The target is an acetyltransferase (GNAT) family protein from Actinomycetes: MLVRDIVFHLEMTSPGGLRPARPAPRPVRLRESGPGSAAEFGQMICRVGRPHGWPALTWPTDRWRCHLDRPGVRAWIVEVDDREAGLVQLQAQPGGTAEIEFLGLAPEFVGLGLGGHLLTVTTRLAWEMDPVDGTPIHRVWVRTSSHDHANAKANYEARGFRLCHTEERRREFVVL

The starting design is a 75-residue minibinder: MRSIYERARNLKRKAAREKGVDLVPAPYEVDEEDADEEFERALAILESGEATPEEVNEFYNFFNAYLSLEARPAR

Co-folded model of the target and the binder:
């Protein structure tokens, strides 16, 4: 289904701009993932992205393997109370930027006070990324869709991200 | 048959080895409207064996950006 999509670009230009959320009410752990676990990562993408019609829902495991094998990529499965609850995927990029490419919680973990903490941890990890071309990281940025959670943009802003660009496009809203 | 993504990755690695190219990450902007045509054209060059070292590295950076495109038809 083709839908109108408003894409917000938000950025943080110094590590001191981070405004940490309250601690999570439950233990949250990030377990590193990568090309060798591409099937697992793709399955979590389906759990996280299905409510939002993410185009990445259609990616076969081989595409996930190649995607996760790109330079500067680090990825994690989020665990809450020892259950797999979500994902984080970052990319350090040439020119000293780090992008939060995928971030989210499976639906049963949304609304439990975890999102702000997860974003705080993710942003710290992004500032700590190794550069891919020798240029130190000076910018962390993210794109979020009008079809993502209604609170997503506000959560980024609460952590110190600032809107820097807005674009409108049409995209496929994927329904599996 | 291997997926197009795995085939492209293998061709890139083979060409880089044969041409002695150190693959260097660099910014690459993909025009979504032309991305599939660019992908097909670049694969044909790699398959021909005639890619220059510069074209191999350009494909590397194109392919990295191409893999992150959100809305693409399956190939």
């Amino acid at each position: 289904m083709l839908v109108r999509d408003i894409v917000f670009h938000l950025e943080m230009t110094s590590p001191g701009g981070l405004r940490p959320a309250r601690p999570a009410p439950r233990p949250v752990r990030l377990r590193e993932s990568g090309p060798g676990s591409a099937a697992e990562f793709g399955q979590m993408i389906c759990r996280v992205g299905r409510p939002h019609g993410w185009p990445a829902l259609t990616w076969p495991t081989d595409r996930w393997r190649c995607h996760l094998d790109r330079p500067g990529v680090r990825a994690w499965i989020v665990e809450v109370d020892d259950r797999e609850a979500g994902l984080v995927q970052l990319q350090a990029q040439p020119g000293g930027t780090a992008e939060i490419e995928f971030l989210g919680l499976a639906p049963e973990f949304v609304g439990l006070g975890l999102g702000g903490h997860l974003l705080t941890v993710t942003t710290r990890l992004a500032w700590e990324m190794d550069p891919v071309d020798g240029t130190p990281i000076h910018r962390v940025w993210v794109r979020t869709s009008s079809h993502d959670h209604a609170n997503a943009k506000a959560n980024y802003e609460a952590r110190g991200f600032r809107l820097c660009h807005t674009e409108e496009r049409r995209r496929e809203f994927v329904v599996l | 048959m291997r997926s197009i993504y795995e085939r492209a990755r293998n061709l890139k690695r083979k060409a880089a080895r044969e041409k002695g190219v150190d693959l260097v990450p660099a910014p690459y902007e993909v025009d979504e409207e032309d991305a599939d045509e660019e992908f097909e054209r670049a694969l044909a060059i790699l398959e021909s064996g005639e890619a220059t070292p510069e074209e191999v590295n350009e494909f590397y950076n194109f392919f990295n950006a191409y893999l992150s495109l959100e809305a693409r038809p399956a190939r």

The site centers on a target helix carrying Asp62, Arg63, Cys66, His67 and Asp69, followed by a loop with Arg70 and Pro71. The binder's first and third helices meet this stretch, while its loops reach target Pro55, Pro71, Pro94 and Arg169. All structures and outcomes here are computed, and none has been measured. Every edit is to the binder, and the starting design is the first current lead.

## Step 1: Two loop positions

Binder Pro25 rests against target Pro71, and binder Ala71 against target Pro55. What does Pro25Leu + Ala71Pro do?

Result: The variant is far less likely to bind, by the model, and the lead stays. No reliable complex emerges. Removing one proline and adding another may reshape both loops, but neither edit can be singled out.

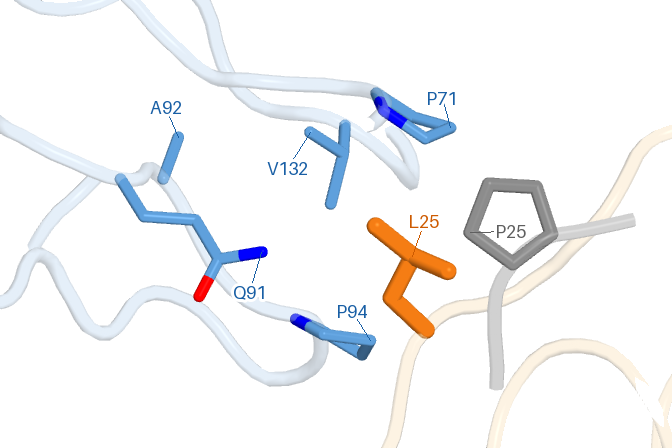
Pro25Leu near target Pro71, Gln91, Ala92, Pro94 and Val132, with the old side chain gray, the new one orange and target residues blue. Here and below, any dashes link polar atoms that lie close in one sampled model; the text counts only contacts that most of the models share.

## Step 2: Branched side chains

Binder Pro25 touches target Pro71, while Phe59 in the binder's third helix and Pro73 in its tail have no steady partner. How does Pro25Leu + Phe59Ile + Pro73Leu fare?

Result: It comes out about level in the prediction and is not kept. Leu25 meets target Pro71, Pro94 and Val132, Leu73 grazes the target, and Ile59 stays clear. The binder shifts, gaining contacts with target Cys66, Arg70 and Arg143, but its Tyr60 leaves target Pro71 and its Asn64 leaves target Arg70. Gains and losses may cancel.

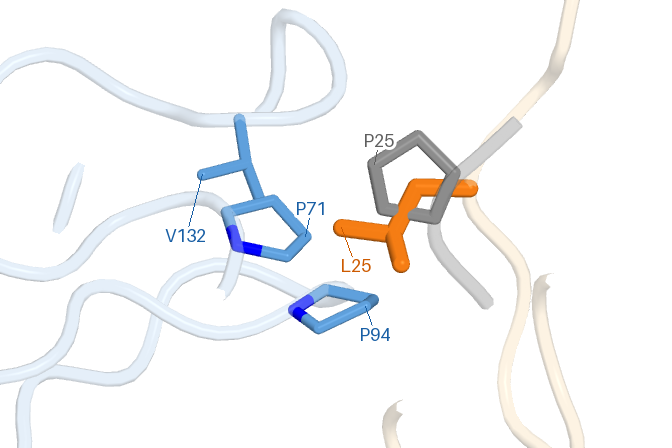
Pro25Leu beside target Pro71, Pro94 and Val132.

## Step 3: A loop charge and the tail

In the binder's loops, Ala26 brushes target Pro94, Ala71 sits on target Pro55, and Pro73 makes no lasting contact. What follows from Ala26Glu + Ala71Pro + Pro73Leu?

Result: The variant falls far behind in the prediction and is dropped. With no dependable placement on the target, the effect of the new charge cannot be separated from that of the relocated proline.

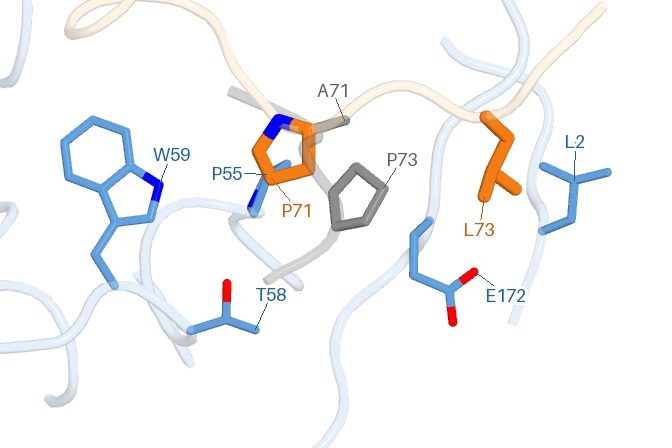
Ala71Pro + Pro73Leu with target Leu2, Pro55, Thr58, Trp59 and Glu172.

## Step 4: Position 25 alone

The ring of binder Pro25 both restrains its loop and touches target Pro71. What does Pro25Leu do by itself?

Result: It is predicted to destabilize the complex greatly, so proline stays. Leucine is also nonpolar, yet no trustworthy arrangement appears, which suggests that backbone restraint matters here. The accompanying edits in step 2 apparently offset this cost.

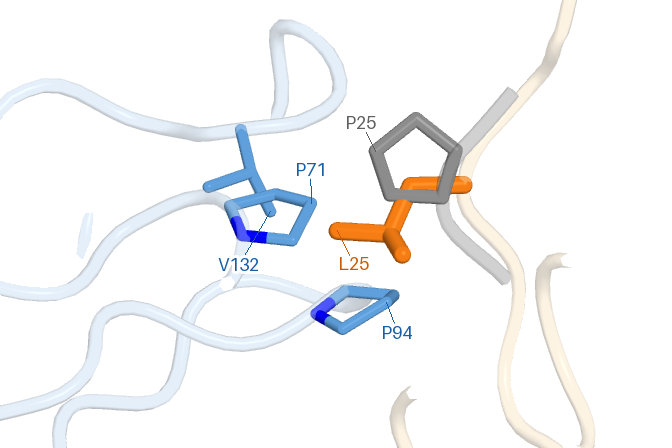
Pro25Leu with target Pro71, Pro94 and Val132.

## Step 5: A larger aromatic ring

Tyr60, in the binder's third helix, lies against target Pro71, and aromatic faces often pair well with proline rings. How does Tyr60Trp perform?

Result: By the model, binding becomes far less likely, and the lead is unchanged. The binder finds no convincing position. The larger ring may be hard to accommodate in this particular sequence.

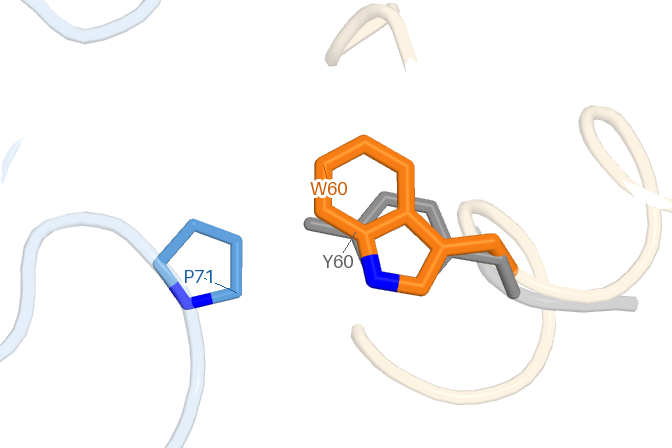
Tyr60Trp beside target Pro71.

## Step 6: First helix and tail

Lys12, in the binder's first helix, has no regular target contact, and binder Ala71 touches target Pro55. Where does Lys12Ile + Ala71Pro land?

Result: It comes out ahead in the prediction and becomes the current lead. Ile12 still has no partner, and binder Pro71 keeps the contact with target Pro55. Binder Pro73 now meets target Leu2, while binder Tyr5 loses its hydrogen bond to target Arg63. A stiffer tail may help, but Ala71Pro also appeared in steps 1 and 3, and neither edit earns the credit alone.

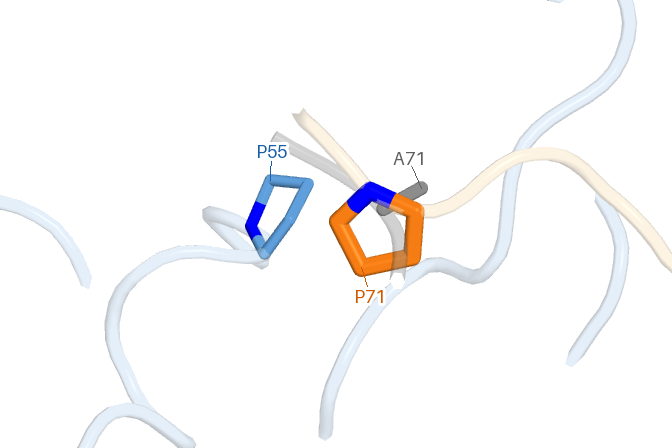
Ala71Pro beside target Pro55.

## Step 7: The end of the third helix

Binder Leu67 nestles against target Cys66, His67 and Arg70, with backbone hydrogen bonds to target Arg63 and His67. Binder Ser68 skims the same area, and the binder's terminal Arg75 has no steady contact. What comes of Leu67Trp + Ser68Lys + Arg75Gln?

Result: The edits are predicted to destabilize the complex severely and are discarded. No reliable structure shows why. Tryptophan may be too bulky, and lysine may be repelled by the target's arginines.

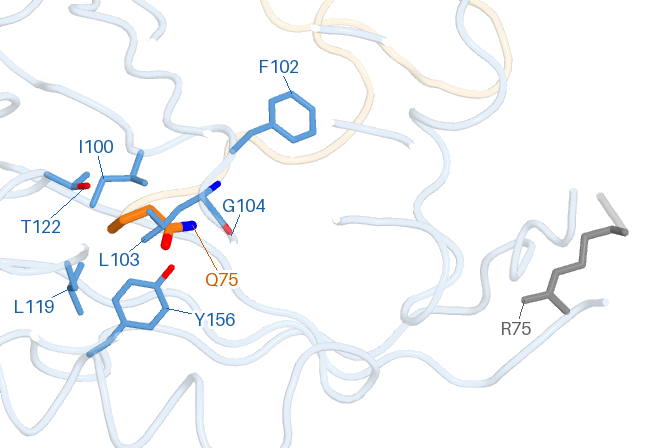
Arg75Gln laid onto the earlier design's pose, with target residues including Ile100, Phe102, Leu103 and Tyr156.

## Step 8: Position 60 again

Binder Tyr60 still lies on target Pro71, but the current lead now carries Lys12Ile + Ala71Pro. What does Tyr60Trp do here?

Result: This variant is more likely to bind, by the model, and takes over as the current lead. Trp60 sits on target Pro71, plausibly offering it a broader face. Binder Glu6 lies near the like-charged target Asp62, which is unlikely to help. The contacts do not explain the reversal from step 5, but an edit's predicted effect evidently depends on the surrounding sequence.

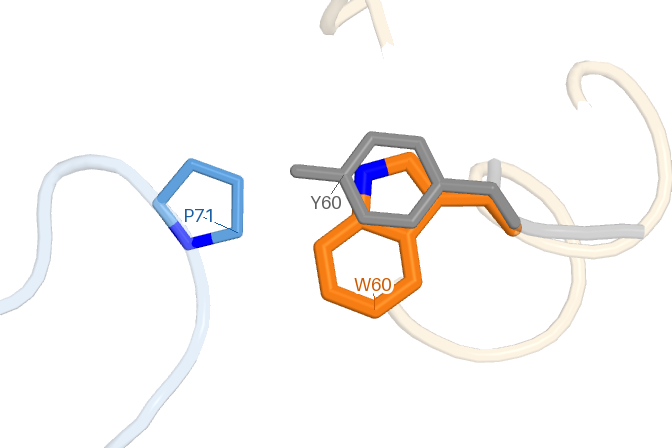
Tyr60Trp with target Pro71.

## Step 9: Charges on two helices

Arg13, in the binder's first helix, forms a salt bridge with target Asp69, and binder Leu67 lies among target Cys66, His67 and Arg70. How does Arg13Lys + Leu67Glu compare?

Result: It comes out far behind in the prediction, with no credible docking, and is set aside. Lysine preserves the positive charge, so placing glutamate in leucine's close-packed spot is the likelier cause, though neither edit is tested alone.

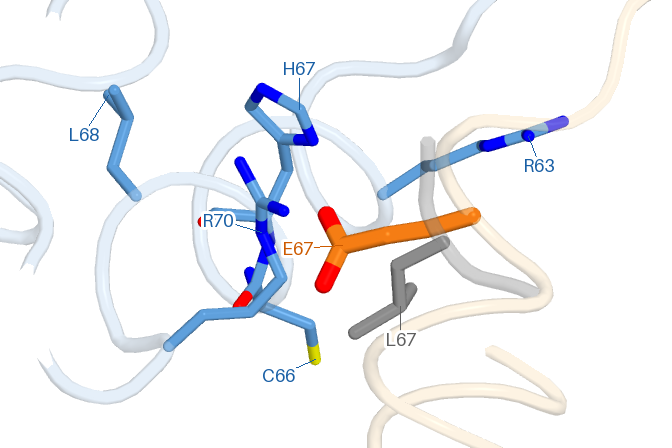
Leu67Glu laid onto the earlier design's pose, with target Arg63, Cys66, His67, Leu68 and Arg70.

## Step 10: Three contact points

Binder Pro27 touches target Pro94 from a loop, and binder Ser68 only grazes target Arg70 and its surroundings. In the tail, binder Glu70 meets target Pro55 and forms a salt bridge with target Arg169. What is the effect of Pro27Lys + Ser68Thr + Glu70Asp?

Result: The trio is predicted to stabilize the complex and is carried forward. Lys27 keeps target Pro94, and Asp70 keeps target Pro55 but gives up the salt bridge. Thr68 now presses against target Arg70, perhaps thanks to its extra methyl group, although the gain belongs to the set.

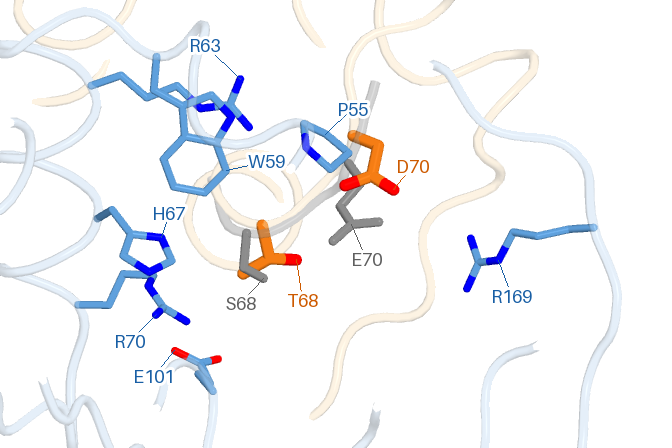
Ser68Thr + Glu70Asp with target residues including Pro55, His67, Arg70 and Arg169.

## Step 11: The start of the tail

Binder Leu69 makes a backbone hydrogen bond to target Arg63. Does Leu69Arg change anything?

Result: The variant is less likely to bind, by the model, so leucine remains. The hydrogen bond survives, and the cost may come from placing a positive charge near target Arg63.

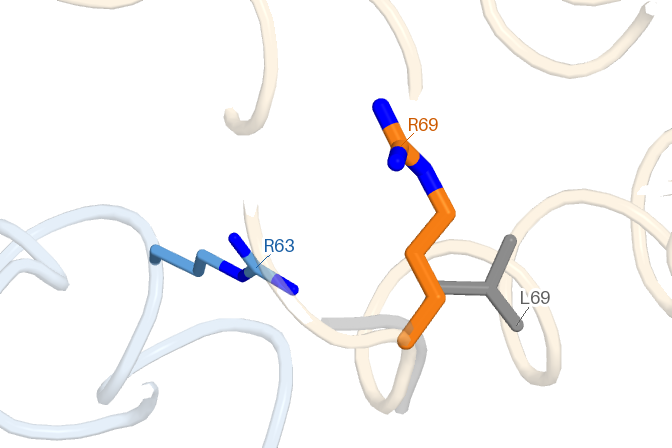
Leu69Arg beside target Arg63.

## Step 12: Across the interface

Binder Tyr5, in the first helix, leans on target Arg63, to which binder Leu69 makes its backbone hydrogen bond. Binder Pro25 now touches target Pro71 and Val132. How does Tyr5His + Pro25Ile + Leu69Gln turn out?

Result: It lands far behind in the prediction and is not adopted. No contacts can be trusted. Losing the proline is a plausible cause given step 4, but the other edits may contribute.

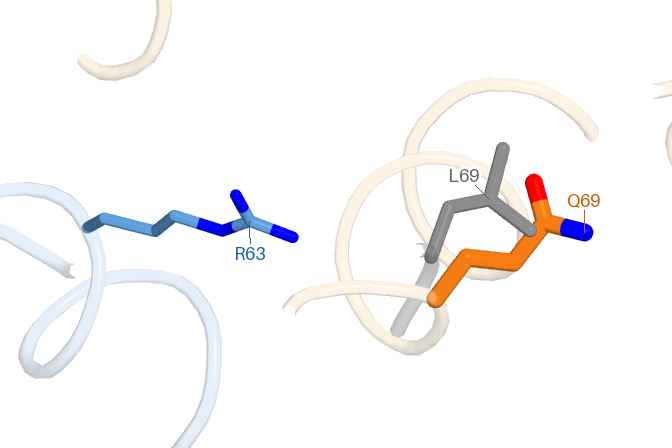
Leu69Gln laid onto the earlier design's pose, beside target Arg63.

## Step 13: Middle loop and third helix

Binder Pro25 contacts target Pro71 and Val132, binder Lys27 contacts target Pro94, and binder Thr68 contacts target Arg70. What happens with Pro25Leu + Lys27Arg + Thr68Ser?

Result: The model makes binding far less likely, and the lead holds. Leu25 touches target Pro71 and Pro94 but not Val132, while Arg27 and Ser68 only brush the target. Binder Arg9 loses target Cys66, and binder Glu6 moves away from target Asp62. Looser packing in several places probably adds up.

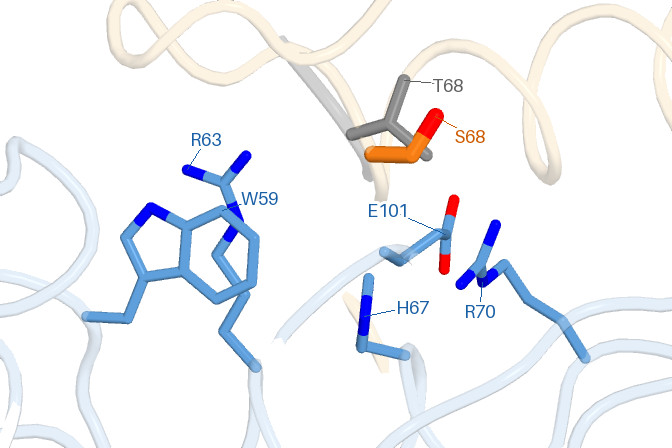
Thr68Ser with target Trp59, Arg63, His67, Arg70 and Glu101.

## Step 14: Facing two arginines

Binder Tyr5 lies against target Arg63, and Asn64, in the binder's third helix, against target Arg70. What does Tyr5Gln + Asn64Ile bring?

Result: The pair is predicted to destabilize the complex sharply and is left out. No secure binding geometry remains to inspect. Losing an aromatic face beside one arginine, or a polar amide beside the other, could be responsible.

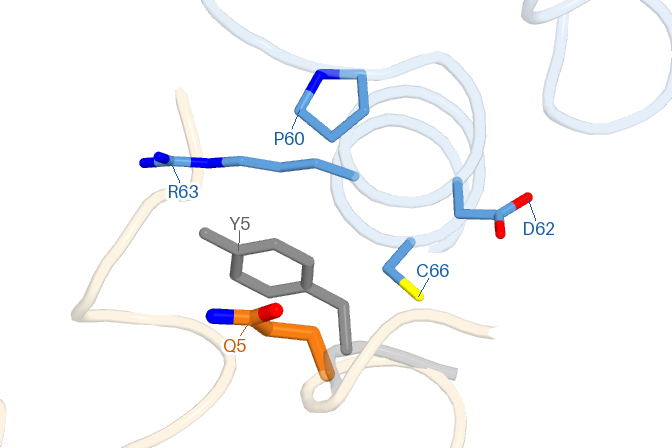
Tyr5Gln laid onto the earlier design's pose, with target Pro60, Asp62, Arg63 and Cys66.

## Step 15: A charge reversal

Glu32, in the binder's second helix, has no consistent contact with the target. Does Glu32Lys matter?

Result: It comes out behind in the prediction, and glutamate stays. Lys32 has no steady partner either, so contacts do not explain the loss. Altered charge balance within the binder is one possibility.

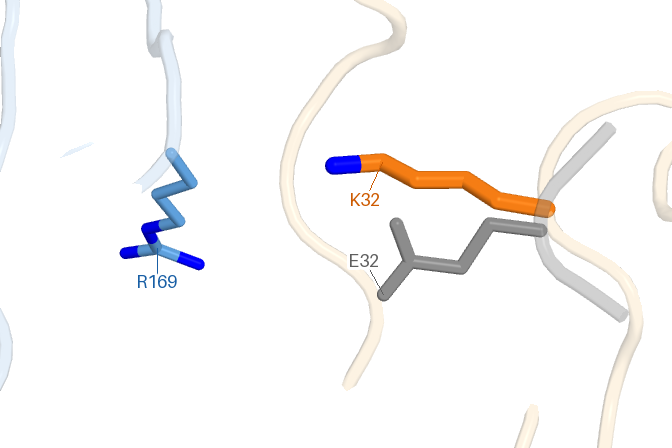
Glu32Lys with target Arg169.

## What this target wants

The best design is the lead from step 10, carrying Lys12Ile + Pro27Lys + Tyr60Trp + Ser68Thr + Glu70Asp + Ala71Pro: MRSIYERARNLIRKAAREKGVDLVPAKYEVDEEDADEEFERALAILESGEATPEEVNEFWNFFNAYLTLDPRPAR

Its interface is modelled with confidence, and it comes out far ahead of the start in the prediction.

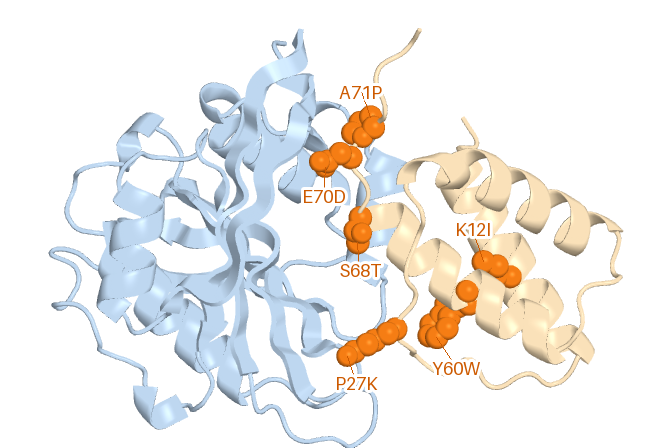
The final complex, with the target pale blue, the binder pale orange and side chains that differ from the start as orange spheres.

The predictions favor close packing around target Cys66, His67 and Arg70. Binder Leu67 touches all three and adds backbone hydrogen bonds, supported by binder Phe63 on Cys66 and by the compact, polar Asn64 and Thr68 on Arg70. The binder's first helix supplies aromatic Tyr5 against target Arg63, along with salt bridges from Glu6 to target Arg65 and from Arg9 and Arg13 to target Asp69.

Around this center, they favor rings against the target's prolines: binder Pro25 and Trp60 on target Pro71, and binder Pro71, with Asp70, on target Pro55. Binder Lys27 covers target Pro94. Tryptophan helps only after Lys12Ile + Ala71Pro, so these choices are best carried together.

The predictions generally disfavor replacing binder Pro25, and they disfavor arginine at binder position 69 and lysine at 32. Bulk or charge at binder position 67, and the loss of Tyr5, also look risky, though that evidence comes only from combined edits.